# Side-chain edits to a minibinder against inorganic diphosphatase

Inorganic diphosphatase presented a chemically mixed site: a cluster of aspartates and histidines bordered by lysines, arginines and small nonpolar patches. A binder had to accommodate both charges while replacing the water around many polar groups.

Target sequence: MNSTCQACLLRTLFSSAFNHASIYSANDHAHLRPAESKSYGQQRLSIGITMLQHYQHDRNGNFSMTIKVFGHKSPDTDSTGSPLIWAWYLTEICGTPAEACLLGEPNTEAAFMLQRWGFNTPTIIDDVSADDKVVIVDTNNPAELPASINSADILEIIDHHMLAGGIKTLKPITITVRPVACTATIMHDLMGDKAANMPEQIKGAMLSCILSDTLGFRSPTTTDRDREVAEKIAAELELSIPDYAAELFAAKSDISRFSDAQLLRMDSKQYDIGGKSFRISVLETTSADTVLARKESLMQTMPSVASEDQVDQLLLFVIDILAEEATLLVPNDLVKQIAEKSFDATVTGDTVRLPGVVSRKKQIIPSLKF

Starting binder, 65 residues forming two helices joined by a loop: ELTKSERLQNRAFLFRFQRRKFRRKYLGDDDPDDDFDDFDSDNEEIRKKYKEMKESFKKLIKENE

This is the structural model for those sequences.
């Protein structure tokens, strides 16, 4: 009985998301159906009800547009999962068509969550226009949103970050910002008793968002409410939080899952220093030897990454945060010269230890010379 | 299967990403270029939370040595 209902809900939710993308790209008939007024409830009240009333009384063509729900650029698990949760809520509970979108490729943890719970990757977009109706989740900072965000019809913001300023809307909107660790915690509370209607897939996304943002409740951002919601959802899913969180975090941080090129770019920036261009990469560790076991393949990959990124040299600093020292990989004579001049180092091989060096911004960049 | 060293390395990665999430949340900062001991804020409560995060991470590391 329950597994049949769950499988039916999963197929319906998956099909609805797929059909929404199809319908908008290929089928103009969706624009005509909301004009029927079959739900004469002019009342409001949740966002979905307000949108349906708007469609029924507004013949300018806006009532056929699907709401786009998205988080910040470079989506983490919350910025990937919270759009899926809220698009489900708007569509299936409020009767307002909505789809999750991403502002970039999800990170490896978010991609694990999508696969684990049977989601297709939401449509990736890089811009919005005045024709778009949007709900912003997990951010309120224009620097993390499309440059054109203020031209879109922003309907709602749901977030847990400090207010950054800079979003301007054309009309009053609903804003929910709460001092909890995760946007999904807020969504659970906004749903009220309707949270019980979440299919397994949506519960999985919610749990993943909360565990990601709280680091399994280890982060000091964690509130009692984040824990209560996560524990309730995990019990309903019959999951052990420690075991599931371990799977989730391994997808983000398991160094064996990353190519050398991915490691070289994962925590890096480009700089112009002294007339040369650099990609300066750091890789924090609690044991430099674990990273240095891969030293030769990392060094072999550095020239191709530098060429692709159009920089003169890539520098990789392996930072042991317990020993408070960096190890710089020295693949060539230019990097040897940089190490000797920038840090007064003696280089005798293809690495050099730099005691006390732990910060790219405060120690490495100010010292670089050649 | 991950070795002890690999598990410790994975925890260092997790902590760096948690520092980035912390900066985004309390500083509005999308710059991930922050080290383990380098956090400047004029707000005493936020400084205290960051210190708590560092201590929690140090405990996690020691439990696995």
């Amino acid at each position: 009985m329950n597994s049949t209902c769950q499988a039916c809900l999963l197929r319906t939710l998956f099909s609805s998301a797929f059909n929404h993308a199809s319908i908008y790209s290929a089928n103009d008939h969706a624009h005509l159906r909301p004009a029927e007024s079959k739900s004469y409830g002019q009342q409001r009240l949740s966002i979905g009800i307000t949108m349906l009333q708007h469609y029924q009384h507004d013949r300018n063509g806006n009532f056929s547009m699907t709401i786009k729900v998205f988080g910040h650029k470079s989506p983490d698990t919350d910025s990937t999962g919270s759009p899926l949760i809220w698009a489900w809520y708007l569509t299936e509970i409020c009767g307002t068509p909505a789809e999750a979108c991403l502002l970039g490729e999800p990170n490896t943890e978010a991609a694990f969550m999508l696969q684990r719970w049977g989601f297709n990757t939401p449509t990736i977009i890089d811009d919005v226009s005045a024709d778009d109706k949007v709900v912003i989740v997990d951010t309120n900072n224009p620097a993390e949103l499309p440059a054109s965000i203020n031209s879109a019809d922003i309907l709602e913001i749901i977030d847990h970050h400090m207010l950054a300023g800079g979003i301007k809307t054309l009309k009053p909107i609903t804003i929910t910002v709460r001092p909890v660790a995760c946007t999904a915690t807020i969504m659970h509370d906004l749903m009220g008793d309707k949270a019980a209607n979440m299919p397994e897939q949506i519960k999985g996304a919610m749990l993943s968002c909360i565990l990601s943002d709280t680091l399994g409740f280890r982060s000091p951002t964690t509130t009692d409410r984040d824990r209560e919601v996560a524990e309730k959802i995990a019990a309903e899913l019959e999951l052990s939080i420690p075991d599931y969180a371990a799977e989730l975090f391994a997808a983000k941080s398991d160094i064996s899952r990353f190519s050398d090129a991915q490691l070289l770019r994962m925590d890096s920036k480009q700089y112009d220093i002294g007339g040369k261009s650099f990609r300066i990469s750091v890789l924090e560790t609690t044991s430099a030897d674990t990273v240095l076991a891969r030293k030769e393949s990392l060094m072999q990959t550095m020239p191709s990454v530098a060429s692709e990124d159009q920089v003169d040299q890539l520098l990789l600093f392996v930072i042991d945060i317990l020993a408070e020292e960096a190890t710089l990989l020295v693949p060539n004579d230019l990097v040897k010269q940089i190490a000797e001049k920038s840090f007064d180092a003696t280089v005798t091989g293809d690495t050099v230890r730099l005691p006390g060096v732990v910060s790219r911004k405060k120690q490495i960049i100010p010292s670089l010379k050649f | 299967e991950l070795t002890k060293s690999e598990r410790l390395q994975n925890r260092a990665f997790l902590f760096r990403f948690q520092r980035r999430k912390f900066r985004r949340k309390y500083l509005g900062d999308d710059d991930p270029d922050d080290d383990f001991d380098d956090f400047d804020s004029d707000n005493e409560e936020i400084r205290k939370k960051y210190k708590e995060m560092k201590e929690s991470f140090k405990k996690l590391i020691k439990e696995n040595e």

All structures and outcomes came from computational prediction, with nothing measured in a laboratory. Each variant was built on and compared with the working design, the best binder up to that point. Edited residues always belonged to the binder.

## 1. Positions 20 and 34

Phenylalanine in place of Arg20 and glutamate in place of Asp34 left a far weaker predicted binder. On the first helix, Arg20 had formed a salt bridge with target Asp267, while loop residue Asp34 had only grazed target Glu284. Losing the charge pair was a plausible cause, but the variant could not be placed reliably.

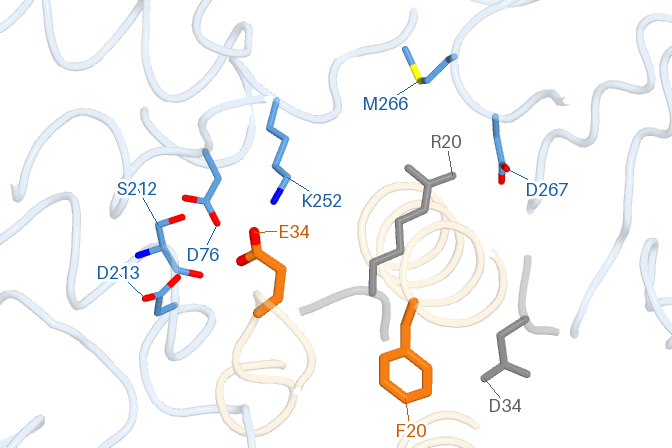
Glutamate in place of Asp34 and phenylalanine in place of Arg20, overlaid on the earlier pose with target Met266 and Asp267 (old side chains gray, new orange, target blue). Only one of the repeated predictions is pictured each time, with dashes for its possible hydrogen bonds; a bond that most other predictions lack is treated as absent in the text.

## 2. Positions 5, 25 and 61

With valine in place of Ser5, glutamate in place of Lys25 and threonine in place of Ile61, predicted binding came out far weaker. Lys25 had hydrogen-bonded to target His160 and Val180; Ser5 had touched target Thr290, and Ile61 target Thr286 and Leu322. Charge reversal may have disrupted the lysine's bonds, although no dependable structure emerged to show this.

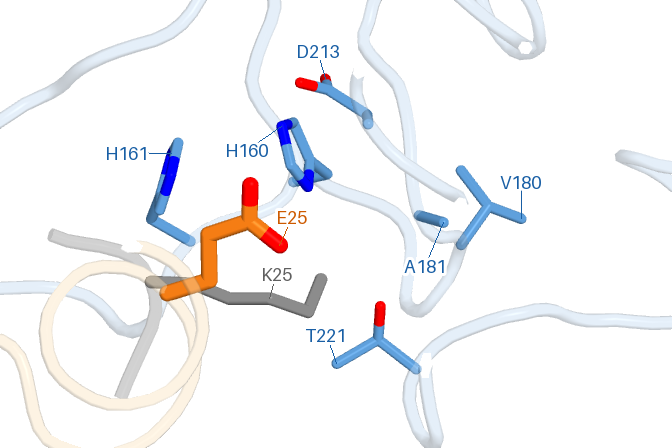
Glutamate in place of Lys25, with target His160, His161 and Val180.

## 3. Positions 21 and 57

A variant with phenylalanine in place of Lys21 and tyrosine in place of Phe57 was expected to fall far behind the working design. Lys21 had paired with target Asp76 and Asp213, and Phe57 had rested against target Ile321. The new arrangement was uncertain, but a phenyl ring could not have offset two carboxylates.

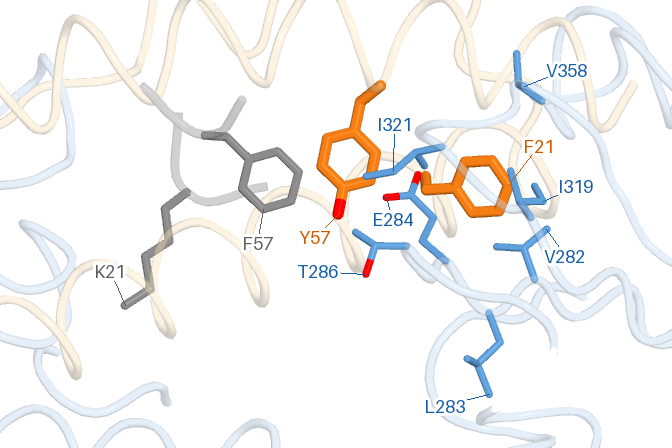
Phenylalanine in place of Lys21 and tyrosine in place of Phe57, overlaid on the earlier pose with target Glu284 and Ile321.

## 4. Positions 11 and 49

Methionine in place of Arg11 and leucine in place of Lys49 rendered the modelled binder stickier toward the target. On the second helix, leucine settled against target Pro220, which lysine had scarcely reached. Position 11 made no steady contact in either form, so nonpolar packing on the proline was the likelier explanation, though not isolated. Both edits were carried forward.

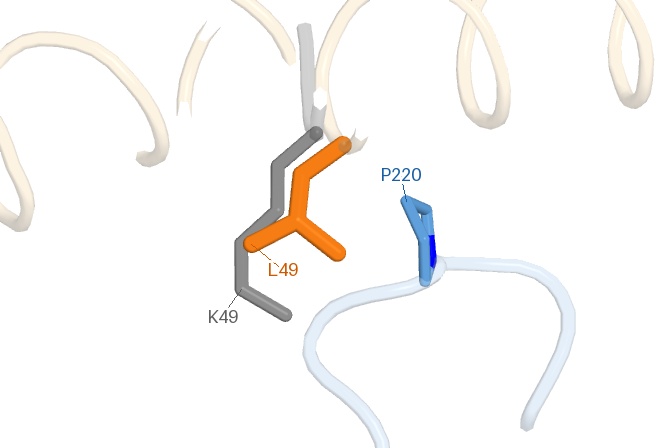
Leucine in place of Lys49, with target Pro220.

## 5. Positions 10 and 33

In predicted binding, lysine in place of Asn10 with tryptophan in place of Asp33 was a step backward. Lys10 only brushed target Ser253, where asparagine had packed. Trp33 lay against target Met266 and Asp267 but gave up aspartate's salt bridge to target Arg360. The added packing apparently did not cover the losses.

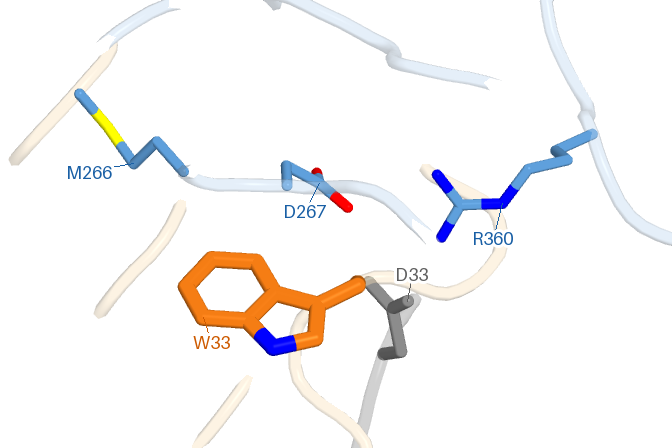
Tryptophan in place of Asp33, with target Met266, Asp267 and Arg360 and the old binder overlaid on the new pose.

## 6. Positions 28 and 30

Proline in place of Gly28 and asparagine in place of Asp30 had essentially no computed effect. Pro28 kept the backbone hydrogen bond to target Asn141 and reached target Ala164, while position 30 lost target Ala143. The binder shifted, and these loop edits were not kept.

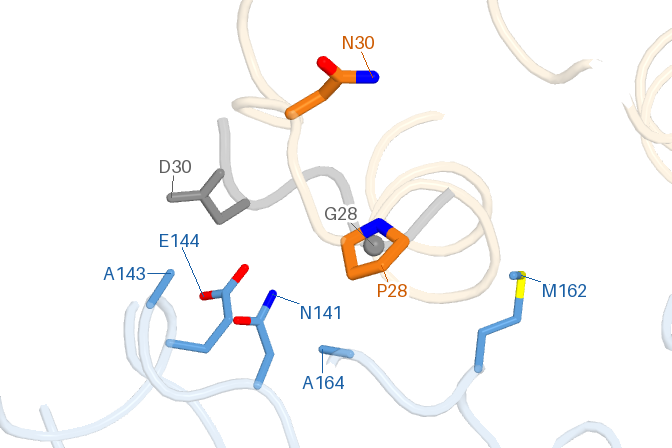
Proline in place of Gly28 and asparagine in place of Asp30, with target Asn141, Ala143 and Ala164.

## 7. Positions 13 and 30

Arginine in place of Phe13 and glutamate in place of Asp30 left an about equally good predicted binder. Arg13 still touched target Met266 and added hydrogen bonds to the target backbone at Lys252 and Ser253, perhaps offset by the cost of desolvating its charge. Glu30 stayed against target Ala143. Neither edit was retained.

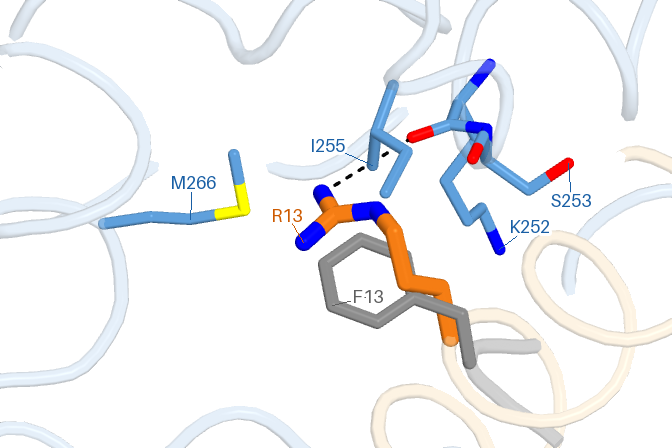
Arginine in place of Phe13, with target Lys252, Ser253 and Met266.

## 8. Positions 14, 16 and 29

With phenylalanine in place of Leu14, tryptophan in place of Arg16 and glutamine in place of Asp29, computed binding came out far weaker. Phe14 still met target Leu215 and Phe249, and position 29 remained peripheral. Trp16 reached target Ile321 but forfeited salt bridges to target Asp267 and Glu284. The binder moved and its Gln9 lost hydrogen bonds to target Glu284 and Thr285, suggesting that the added bulk fitted poorly.

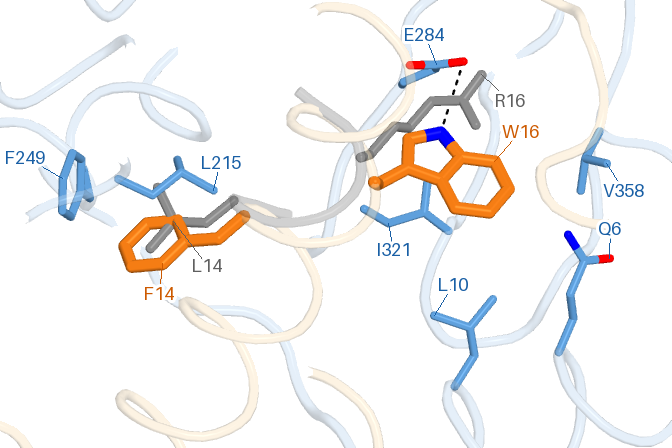
Tryptophan in place of Arg16 and phenylalanine in place of Leu14, with target Leu215, Phe249 and Glu284 and the old binder overlaid on the new pose.

## 9. Positions 21, 24 and 57

Histidine in place of Lys21, methionine in place of Arg24 and leucine in place of Phe57 were together predicted to trail the working design by a wide margin. His21 and Met24 still touched the target, but the salt bridges to its Asp76, Asp213 and Glu144 disappeared. Position 57 moved from target Ile321 to Leu215. Lost positive charge could explain both this variant and variant 3, although both also replaced Phe57.

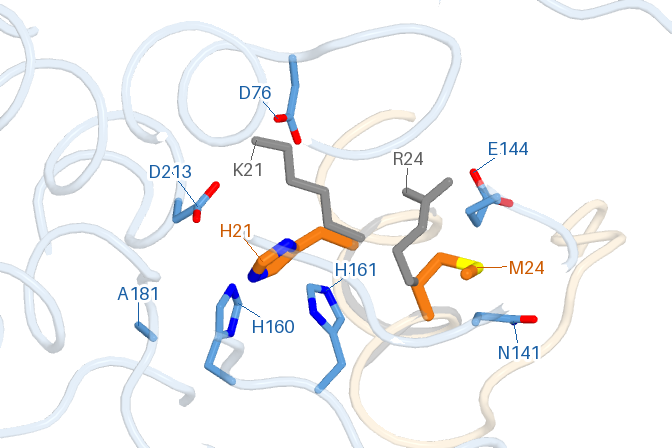
Histidine in place of Lys21 and methionine in place of Arg24, with target Asp76, Glu144 and Asp213.

## 10. Positions 14 and 52

Glutamine in place of Leu14 and glycine in place of Glu52 rendered the modelled binder about as sticky as before. Gln14 preserved packing against target Leu215 and Phe249 and hydrogen-bonded to the latter's backbone, while position 52 lost target Pro220. Gain and loss may have cancelled, and the working design stood.

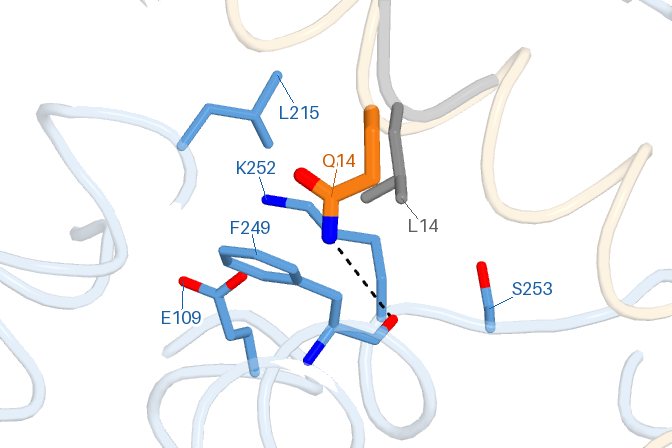
Glutamine in place of Leu14, with target Leu215 and Phe249.

## 11. Positions 12 and 27

For predicted binding, valine in place of Ala12 with tryptophan in place of Leu27 was neither a gain nor a loss. Val12 extended contact from target Thr285 to Glu284 and Ile321, whereas Trp27, like leucine, hardly reached target Met162. The contacts did not clearly explain why the extra packing brought no benefit. Both edits were dropped.

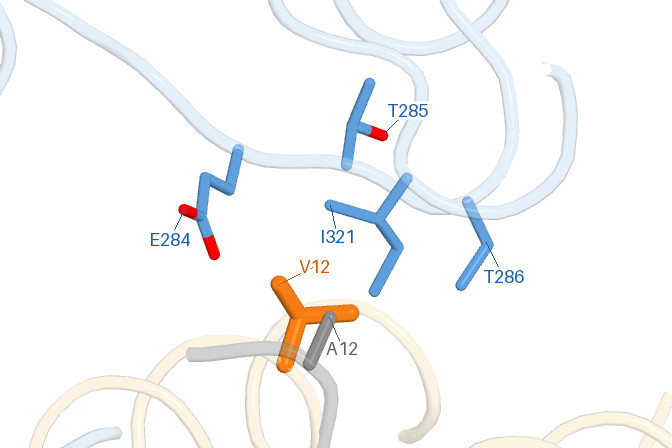
Valine in place of Ala12, with target Glu284, Thr285 and Ile321.

## 12. Positions 14 and 22

Arginine in place of Leu14 and isoleucine in place of Phe22 were computed to be roughly neutral. Like glutamine, Arg14 lay against target Leu215 and Phe249 and bonded to the backbone, suggesting that flexible polar chains fitted here. Ile22 largely lost the ring's contact with target Thr221. The working design was unchanged.

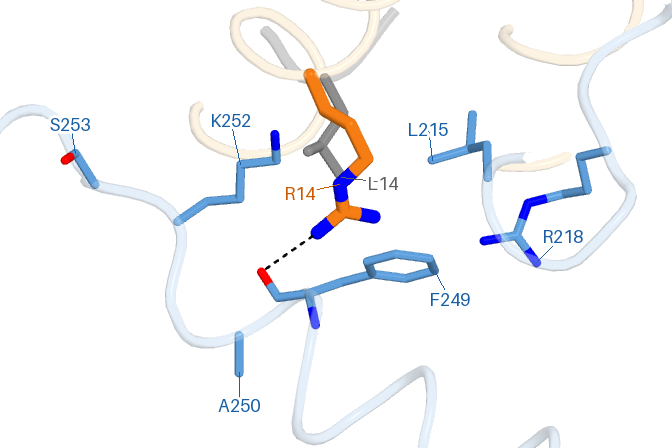
Arginine in place of Leu14, with target Leu215 and Phe249.

## 13. Positions 53 and 60

Leucine in place of Met53 and methionine in place of Leu60 left a stronger predicted binder. Leu53 maintained contact with target Pro220, while Met60 kept target Arg218 and added Leu215. The second helix probably fitted more closely, though the two contributions were not separated. Both edits were carried forward.

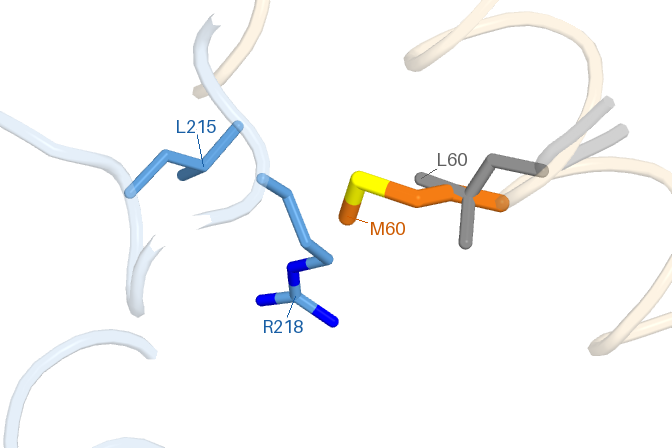
Methionine in place of Leu60, with target Leu215 and Arg218.

## 14. Positions 13, 17 and 56

With tyrosine in place of Phe13, valine in place of Phe17 and valine in place of Ser56, predicted binding came out stronger. Position 13 moved from target Ile255, Met266 and Leu283 to Lys252. Phe17 had touched target Asp76 and Lys252, whereas Val17 had no steady partner. Val56 exchanged a hydrogen bond to the backbone of target Arg218 for packing against that residue. Removing a ring from charged surroundings may have helped, but no edit was tested alone. All three were kept.

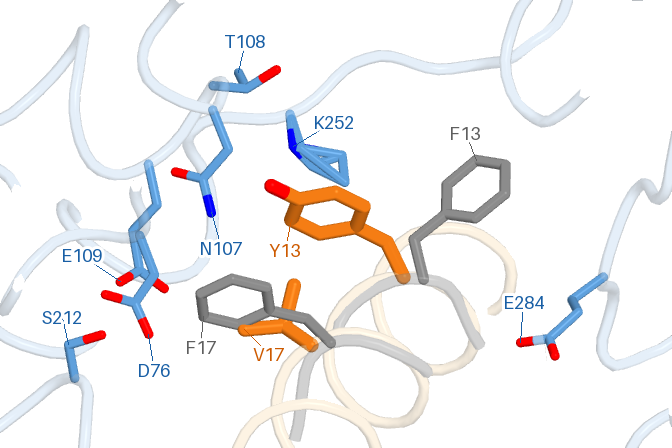
Tyrosine in place of Phe13 and valine in place of Phe17, with target Asp76 and Lys252.

## What the predictions favored

Variant 14, which included the edits of variants 4 and 13, was the best overall and was predicted to bind far better than the starting design.

Final sequence: ELTKSERLQNMAYLFRVQRRKFRRKYLGDDDPDDDFDDFDSDNEEIRKLYKELKEVFKKMIKENE

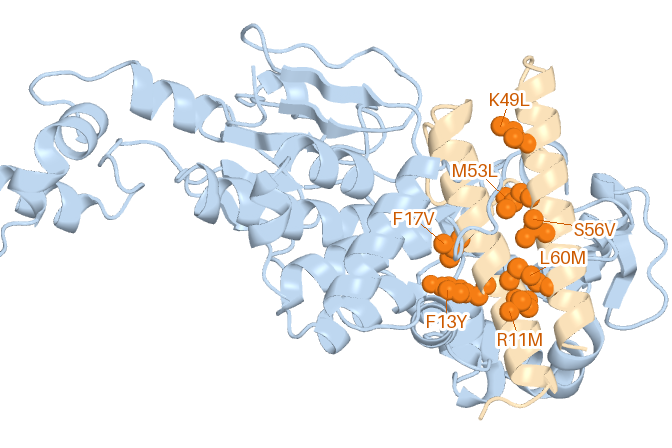
The final complex, with the target pale blue, the binder pale orange and side chains differing from the start as orange spheres.

The predictions favored a positively charged first helix, with binder Lys21 against target Asp76 and Asp213, binder Arg24 against target Glu144, and binder Lys25 bonded to target His160. Binder Arg19 and Arg20 added salt bridges, and Gln9 and Gln18 hydrogen bonds. On the second helix, they favored nonpolar side chains: binder Leu49 and Leu53 on target Pro220, and binder Val56, Phe57 and Met60 around target Leu215 and Arg218.

Binder position 14 tolerated flexible polar side chains, and loop positions 28 and 30 accepted change. The predictions disfavored variants that removed or reversed positive charge at binder positions 16, 20, 21, 24 or 25, or that put tryptophan in place of Asp33. Because edits always came in groups, these single-position preferences remained inferences.